# Recognizing a glutathione S-transferase N-terminal domain with a helical minibinder

A surface that mixes exposed hydrocarbon, bare backbone and charged side chains asks several things of a partner at once: nonpolar groups must fit in shape, and polar groups must be compensated for the water they lose. The target here, a glutathione S-transferase N-terminal domain-containing protein from Roseobacteraceae, presents such a surface to a minibinder of 71 residues. All structures and binding effects described here are predicted by computation, and none is measured.

Target sequence: MPTLYTMPGTCSLAPNIAIAWLDAPVEVHNMAYGDHKRDEYLAINPKGKVPAIRFEDGDVLTEAAAILAWLGAEHGGEG

Starting binder: SKEGLKKEMKELQESQAQDLKDAEKIKKAAESGKKSKGEAHRDFMKLLDKMIERAAKVDKLDNELDAAENQ

This is the structural model for those sequences.
């Protein structure tokens, strides 16, 4: 299951809205302020920014727009 | 200017907060029966398109602000 890395109260909120609406199977990992600057997170996203989504194979999408587009394409469903 | 970029960022963030409110309105319309679940889902997917556009603008502005602050 992919993991979304976020911090509360920022522009990372939009992917959370989409995950909840779509009932997407994505685990949400809320980080404390400052954790985005630690080496452990920089190994995932060298820019040190949220949001980022890490897949089980190790691939990472950064930038909120790319993550939202992926959520819509994978979990937008069929009407 | 840095000040112009920050103002544009704040306006985009306010629009993102409205997106949350708009998503709730769609959900309530479906729960009350004023919209079918299919109509509500389609309305949400249109909102998602707008959320993607706004997120792309925020991402771009954030990069521009980072560049301006390094000068």
């Amino acid at each position: 299951m992919p993991t979304l890395y976020t911090m509360p109260g920022t522009c990372s909120l939009a992917p959370n809205i989409a995950i909840a609406w779509l009932d997407a199977p994505v685990e949400v990992h809320n980080m404390a302020y400052g954790d985005h600057k630690r080496d452990e997170y920089l190994a995932i996203n060298p820019k040190g920014k949220v949001p980022a989504i890490r897949f089980e194979d190790g691939d990472v999408l950064t930038e909120a727009a790319a993550i939202l587009a992926w959520l819509g394409a994978e979990h937008g469903g069929e009407g | 200017s840095k000040e112009g970029l920050k103002k544009e960022m704040k306006e985009l963030q306010e629009s993102q907060a409205q997106d949350l409110k708009d998503a709730e309105k769609i959900k309530k319309a479906a729960e009350s029966g004023k919209k079918s679940k299919g109509e509500a889902h389609r309305d949400f997917m249109k909102l998602l398109d707008k959320m993607i556009e706004r997120a792309a603008k925020v991402d771009k502005l954030d990069n521009e602000l980072d560049a301006a602050e390094n000068q």

The target's helices supply L13, A14, I17, A18, W21, L22, A64, A65, L68, A69 and G72. Its loops add G9 to S12, K49, E63, G76 and G77. The binder meets them with two helices.

Each trial edits the template, meaning the best design so far. Residues belong to the binder unless assigned to the target.

## Trial 1

The edits are I26→W/H41→R/M51→A/D59→H. In the template, I26 touches target W21, H41 hydrogen-bonds to the backbone of target G76, M51 covers target A14, I17 and L68, and D59 lies beside target E63.

By prediction, these edits may render the binder far less potent than the template. No reliable pose emerges. Alanine probably leaves a hollow where methionine lay, though any of the edits could contribute.

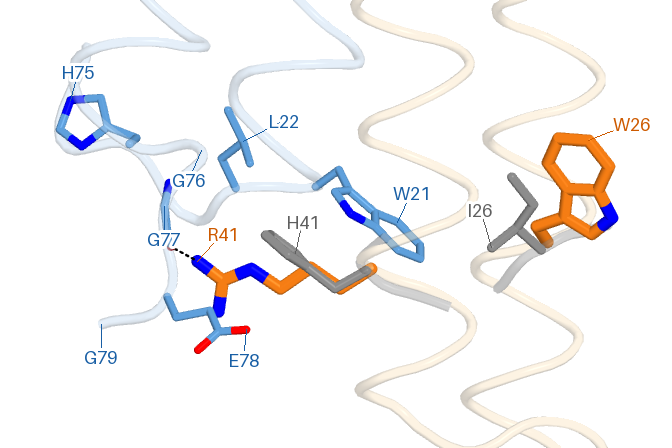
H41→R and I26→W near target W21, L22 and G76, with old side chains gray, new ones orange and target residues blue. Only one of the repeated predictions is pictured each time, with dashes for its possible hydrogen bonds; the discussion ignores those that don't recur across predictions.

## Trial 2

L20→I/M51→R changes two residues that touch target I17; M51 also meets target A14 and L68.

In modelled binding, the pair presumably makes the binder far inferior to the template. Its placement becomes uncertain. The likely difficulty is burying arginine's charge among nonpolar side chains.

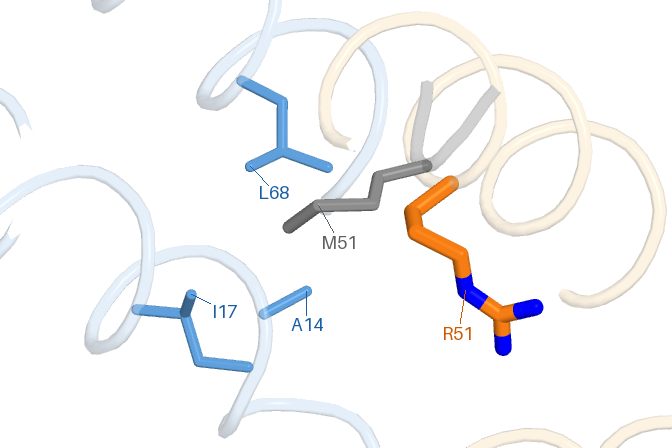
M51→R, overlaid on the template's pose, with target A14, I17 and L68.

## Trial 3

The edits are A23→F/D59→Q. A23, on the first helix, scarcely reaches target I17 and W21. D59, on the second, hydrogen-bonds to the backbone of target A64 and A65 but sits near the like charge of target E63.

The pair yields a binder predicted to be tighter, which becomes the template. F23 rests on target I17 and W21, while Q59 stays against target E63 without the backbone bonds. H41 gains a hydrogen bond to target W21, and M51 leaves target L68. Filling a nonpolar gap and relieving repulsion are both plausible benefits, and the trial cannot separate them.

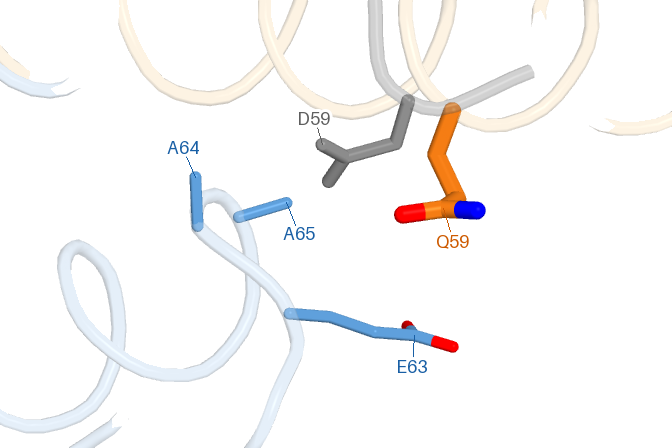
D59→Q with target E63, A64 and A65.

## Trial 4

F23→R/A40→I/H41→R/F44→L alters residues surrounding target W21. F44 also reaches target I17, A18 and L22.

Due to these edits, the computed interaction is severely undermined, and no dependable complex forms. Losing both phenyl rings while adding charges probably dismantles the nonpolar enclosure of the tryptophan.

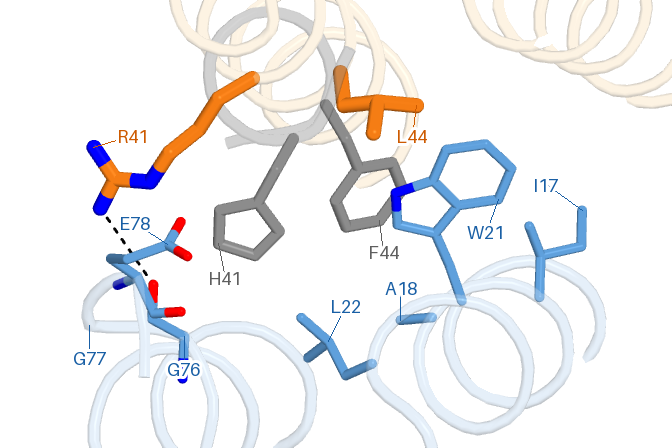
H41→R and F44→L with target I17, A18, W21, L22 and G76.

## Trial 5

The edits are I26→M/R42→L/I52→Y/A56→L. I26 meets target W21, I52 meets target L68 and A69, A56 grazes target A65, and R42 has no lasting contact.

The set may render the binder less potent in the model. M26 only brushes target W21, Y52 trades target L68 for A65, and L56 also reaches that alanine. H41 loses its packing on target G76. The added bulk apparently fails to repay the lost fit.

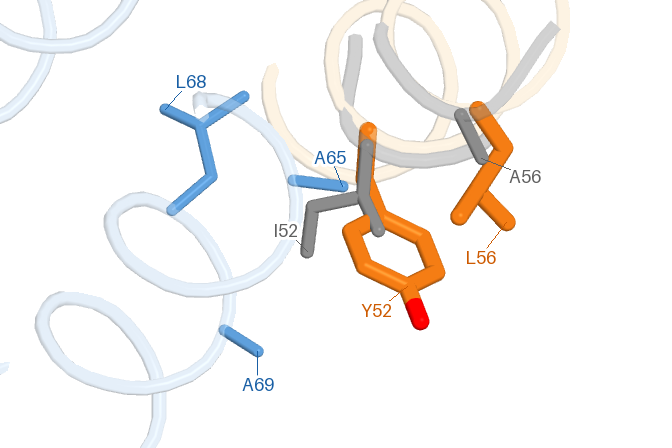
I52→Y and A56→L with target A65, L68 and A69.

## Trial 6

F44→L/M45→S/I52→V/A56→V runs along the second helix, where the old residues lie, in order, by target W21, G76, L68 and A65.

The edits make the binder far inferior in predicted binding, with no settled pose. Three contacting side chains shrink together, which probably removes too much nonpolar surface.

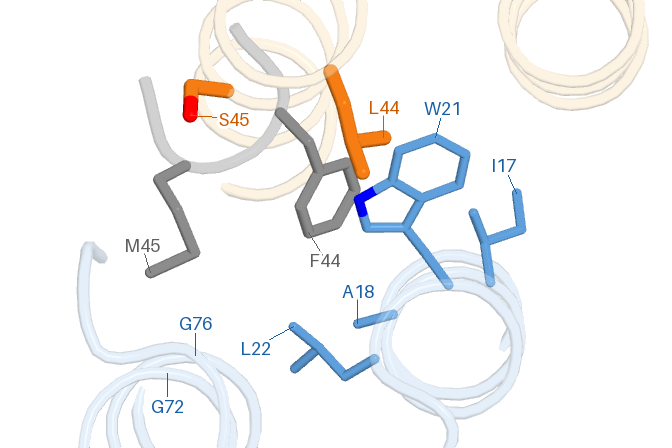
F44→L and M45→S with target I17, W21, L22, G72 and G76.

## Trial 7

The edits are Q13→L/H41→D/F44→I/D62→R. Q13 touches target C11, H41 bonds to target W21 and G76, F44 covers the patch around target W21, and D62 forms a salt bridge with target K49.

Together they yield a binder expected to be looser. The pose shifts: L13 meets target G9, D41 and I44 retain only target W21, and R62 hydrogen-bonds to target Y33. New contacts with target T10 and L13 seemingly cannot offset the lost salt bridge and aromatic packing.

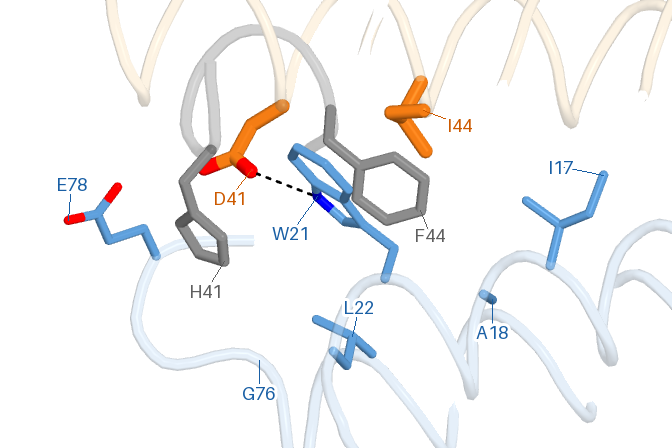
H41→D and F44→I with target I17, A18, W21, L22 and G76.

## Trial 8

In Q13→L/L20→M/R42→Q/M45→F, the outgoing Q13, L20 and M45 touch target C11, I17 and G76 respectively, while R42 has no steady partner.

Due to these edits, the predicted interaction is undermined. L13 and M20 keep the same partners, and F45 adds target L22 and G72. However, H41 no longer packs against target G76, nor F44 against target I17, suggesting that the new ring displaces its neighbours.

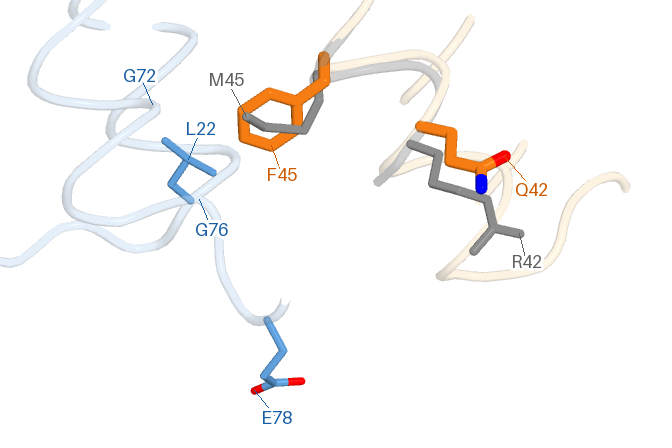
M45→F and R42→Q with target L22, G72 and G76.

## Trial 9

The edits are L5→Q/Q16→N/E24→K/I26→F. L5 and E24 make no steady contact, Q16 grazes target C11, and I26 rests on target W21.

By calculation, they may render the binder less potent. F26 keeps target W21, N16 brushes target L13, and Q13 loses target C11. These small changes do not clearly explain the result.

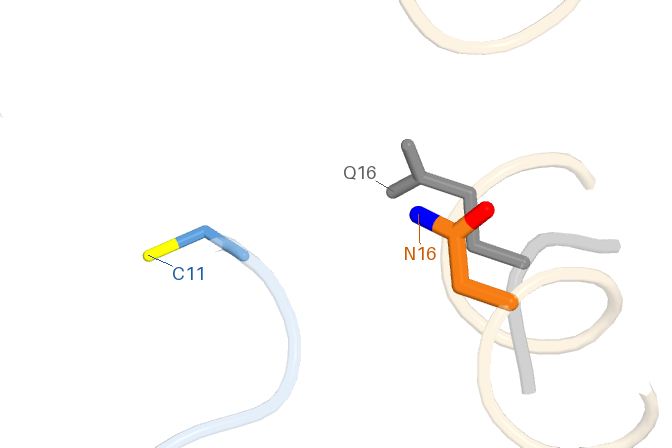
Q16→N with target C11.

## Trial 10

The edits are I52→A/A56→K/Q59→E/N63→D. I52 covers target L68 and A69, A56 skims target A65, Q59 touches target E63, and N63 has no regular partner.

In computed binding, the set makes the binder inferior to the template. K56 reaches target A65 and D63 pairs with target K49, but A52 loses target A69 and E59 puts negative charge beside target E63. Repulsion and thinner packing probably outweigh the new salt bridge.

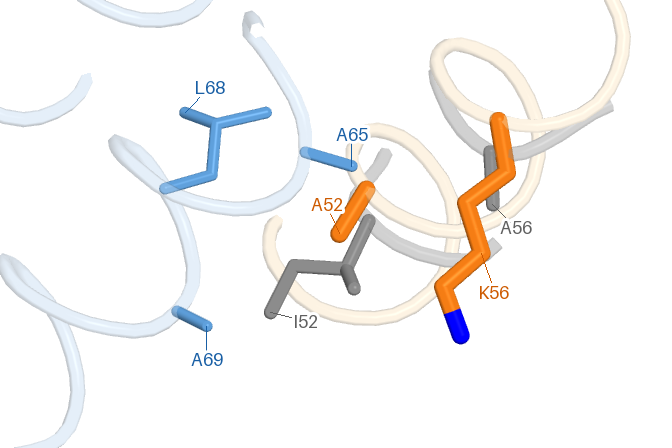
I52→A and A56→K with target A65, L68 and A69.

## Trial 11

Q16→N/H41→D replaces a glutamine that grazes target C11 and a histidine that hydrogen-bonds to target W21 and G76.

The pair yields a looser binder in the prediction. N16 remains marginal, and L20 gains target L13. D41 keeps the bond to target W21 but loses target G76 entirely, which is the likelier cost.

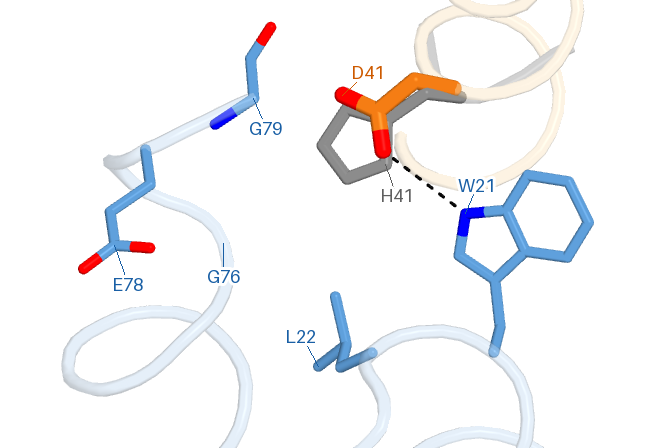
H41→D with target W21, L22, G76 and E78.

## Trial 12

The edits are F23→Y/I26→L/L48→A/A56→K. F23 and I26 flank target W21, L48 lies on target L68, and A56 is just within reach of target A65.

With these edits, the modelled interaction is greatly undermined, and its geometry is unresolved. Truncating L48 may open a cavity, and tyrosine's hydroxyl may be costly to bury.

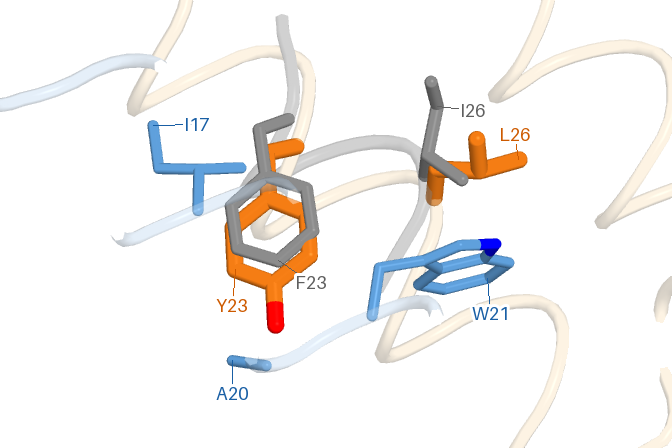
F23→Y and I26→L with target I17, A20 and W21.

## Trial 13

F44→H/L48→E replaces the ring on target I17, A18, W21 and L22, and the leucine on target L68.

The prediction is that the pair may render the binder far less potent. No credible pose results. Both replacements are polar and would presumably shed water for little return on this greasy surface.

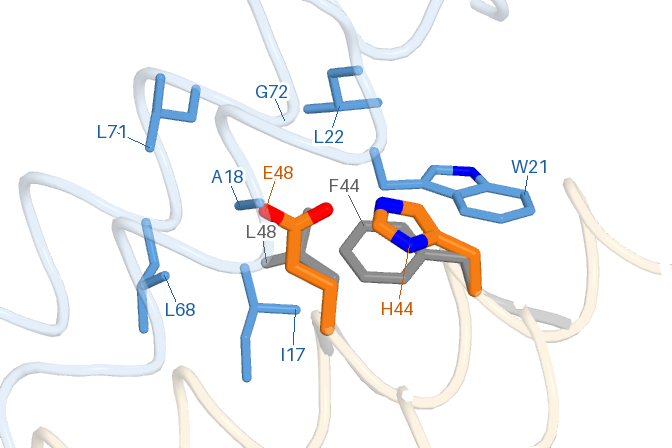
F44→H and L48→E, overlaid on the template's pose, with target I17, W21, L22 and L68.

## Trial 14

Q16→D/Q59→E turns two amides into acids. Q16 lightly touches target C11, and Q59 lies against target E63.

The pair presumably makes the binder inferior in predicted binding. D16 meets target L13, and M51 takes over from L20 on target I17. E59 faces target E63 as in trial 10, again suggesting repulsion, although D16 may share the cost.

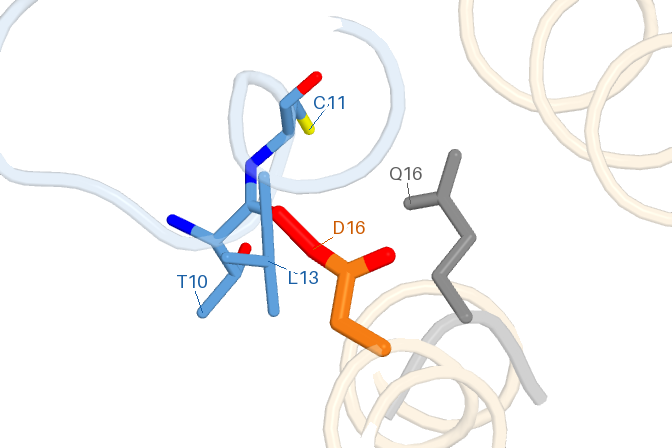
Q16→D with target T10, C11 and L13.

## Trial 15

In A40→Q/L48→A, the old residues touch target W21 and L68 respectively.

The edits yield a binder computed to be far looser, with no trustworthy pose. The shortened leucine, shared with trial 12, is a plausible cause, but glutamine may also fit poorly beside the tryptophan.

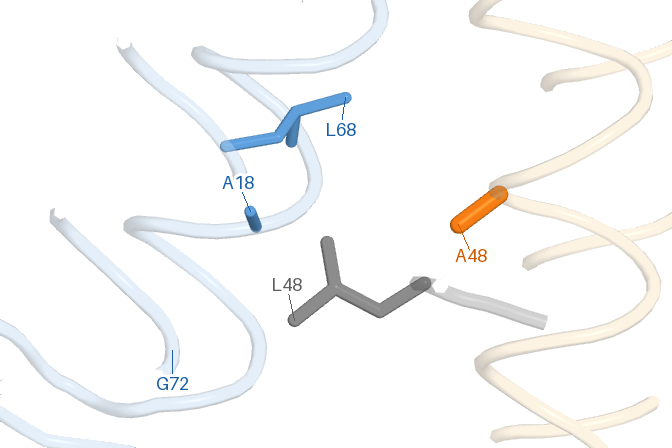
L48→A with target A18, L68 and G72.

## Trial 16

The edits are L20→F/R42→H/A55→P/A56→S. L20 touches target I17, A55 sits against target A64 and A65, A56 grazes the latter, and R42 has no consistent contact.

Due to these edits, the predicted interaction is deeply undermined, and the binder cannot be placed reliably. Proline lacks the amide hydrogen that a helix needs and probably distorts the second helix where it meets the target.

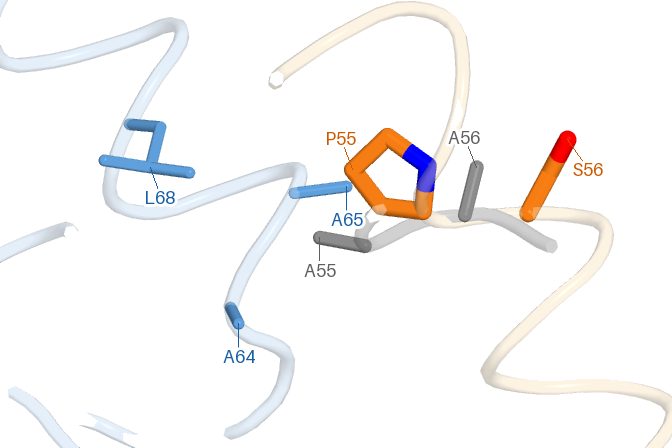
A55→P and A56→S, overlaid on the template's pose, with target A64, A65 and L68.

## Trial 17

The edits are L12→I/Q16→N/I26→F/A40→I. L12 has no steady contact, Q16 grazes target C11, and I26 and A40 touch target W21.

By prediction, the set may render the binder far more potent, and this design becomes the template. N16 hydrogen-bonds to the backbone of target C11 and L13, I12 meets target C11, and M9 reaches target T10. F26 and A30 lie on target W21, which I40 only brushes. H41 gains target G77 but loses its bond to target W21, while Q13 leaves target C11 and F44 leaves target I17.

The gain plausibly comes from fastening the first helix to the target's loop. Since Q16→N and I26→F also appear in the unfavorable trial 9, any benefit from them seems to depend on the accompanying edits.

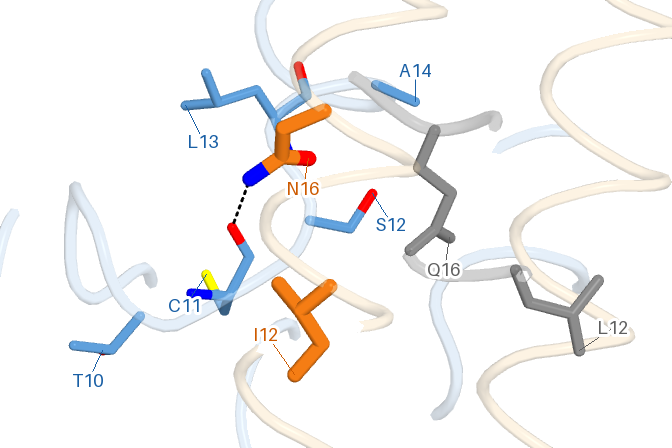
Q16→N and L12→I with target T10, C11, S12, L13 and A14.

## Trial 18

F26→E/Q59→D places acids where the template touches target W21 and E63.

In modelled binding, the pair makes the binder far inferior to the template. E26 loses steady contact, although K27 and I40 settle on target W21, and D59 confronts the like charge of target E63. M9, I12 and N16 lose contacts at target T10 and C11, suggesting that local mismatches unseat distant parts of the interface.

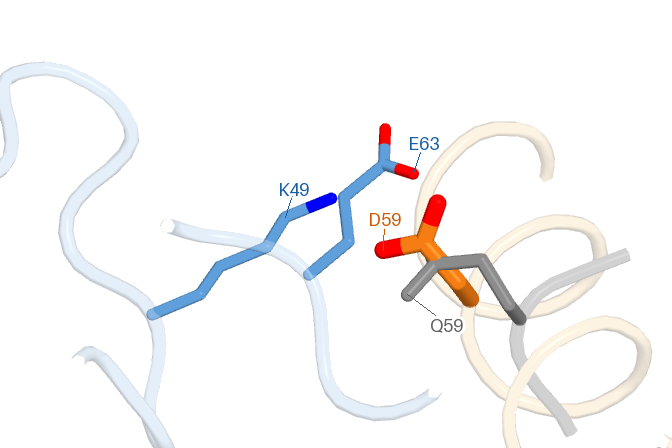
Q59→D with target K49 and E63.

## Trial 19

The edits are F26→W/H41→T/L48→I/I52→L. F26 rests on target W21, H41 on target G76 and G77, and both L48 and I52 on target L68.

They yield a binder predicted to be far looser, without a well-defined pose. Threonine may be too short to reach the glycines, and even isomeric swaps can spoil packing, but the causes cannot be separated.

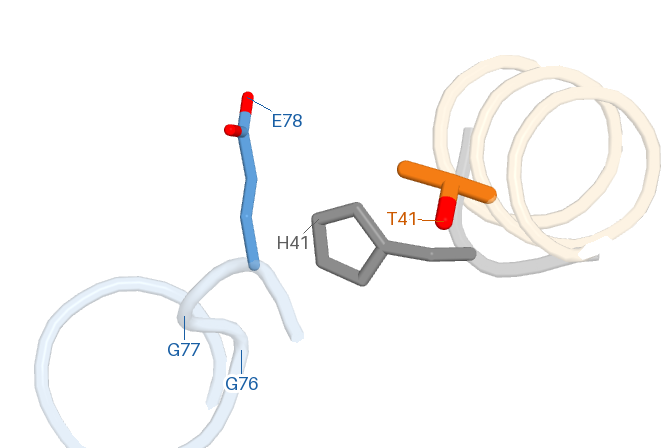
H41→T, overlaid on the template's pose, with target G76, G77 and E78.

## The resulting design

The best design is that of trial 17, predicted to bind far better than the start. It carries A23→F/D59→Q from trial 3 together with L12→I/Q16→N/I26→F/A40→I.

Final binder: SKEGLKKEMKEIQESNAQDLKDFEKFKKAAESGKKSKGEIHRDFMKLLDKMIERAAKVQKLDNELDAAENQ

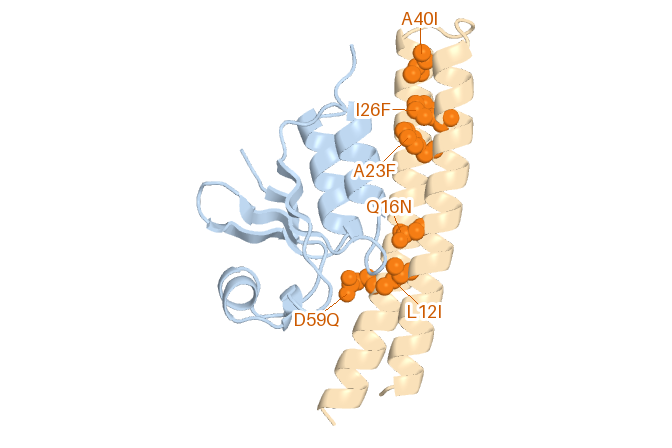
The final complex, with the target pale blue, the binder pale orange and side chains that differ from the start as orange spheres.

## What this target wants

The predictions favor a closely fitted nonpolar centre. Phenylalanines at binder positions 23, 26 and 44 surround target W21. L20, L48, M51 and I52 cover the patch around target I17 and L68, and the small A55 sits against target A64 and A65.

At the edges, they favor polar groups that engage backbone: N16 at target C11 and L13, supported by nonpolar M9 and I12, and H41 at target G76, beside M45. Neutral Q59 suits target E63, while acidic D62 and D66 pair with target K49.

They disfavor charged or shortened side chains in the centre, an acid at position 59 and proline in the second helix. Extra contacts do not appear to help by themselves. Because every trial combines edits, these preferences are firmer for groups of residues than for any single one.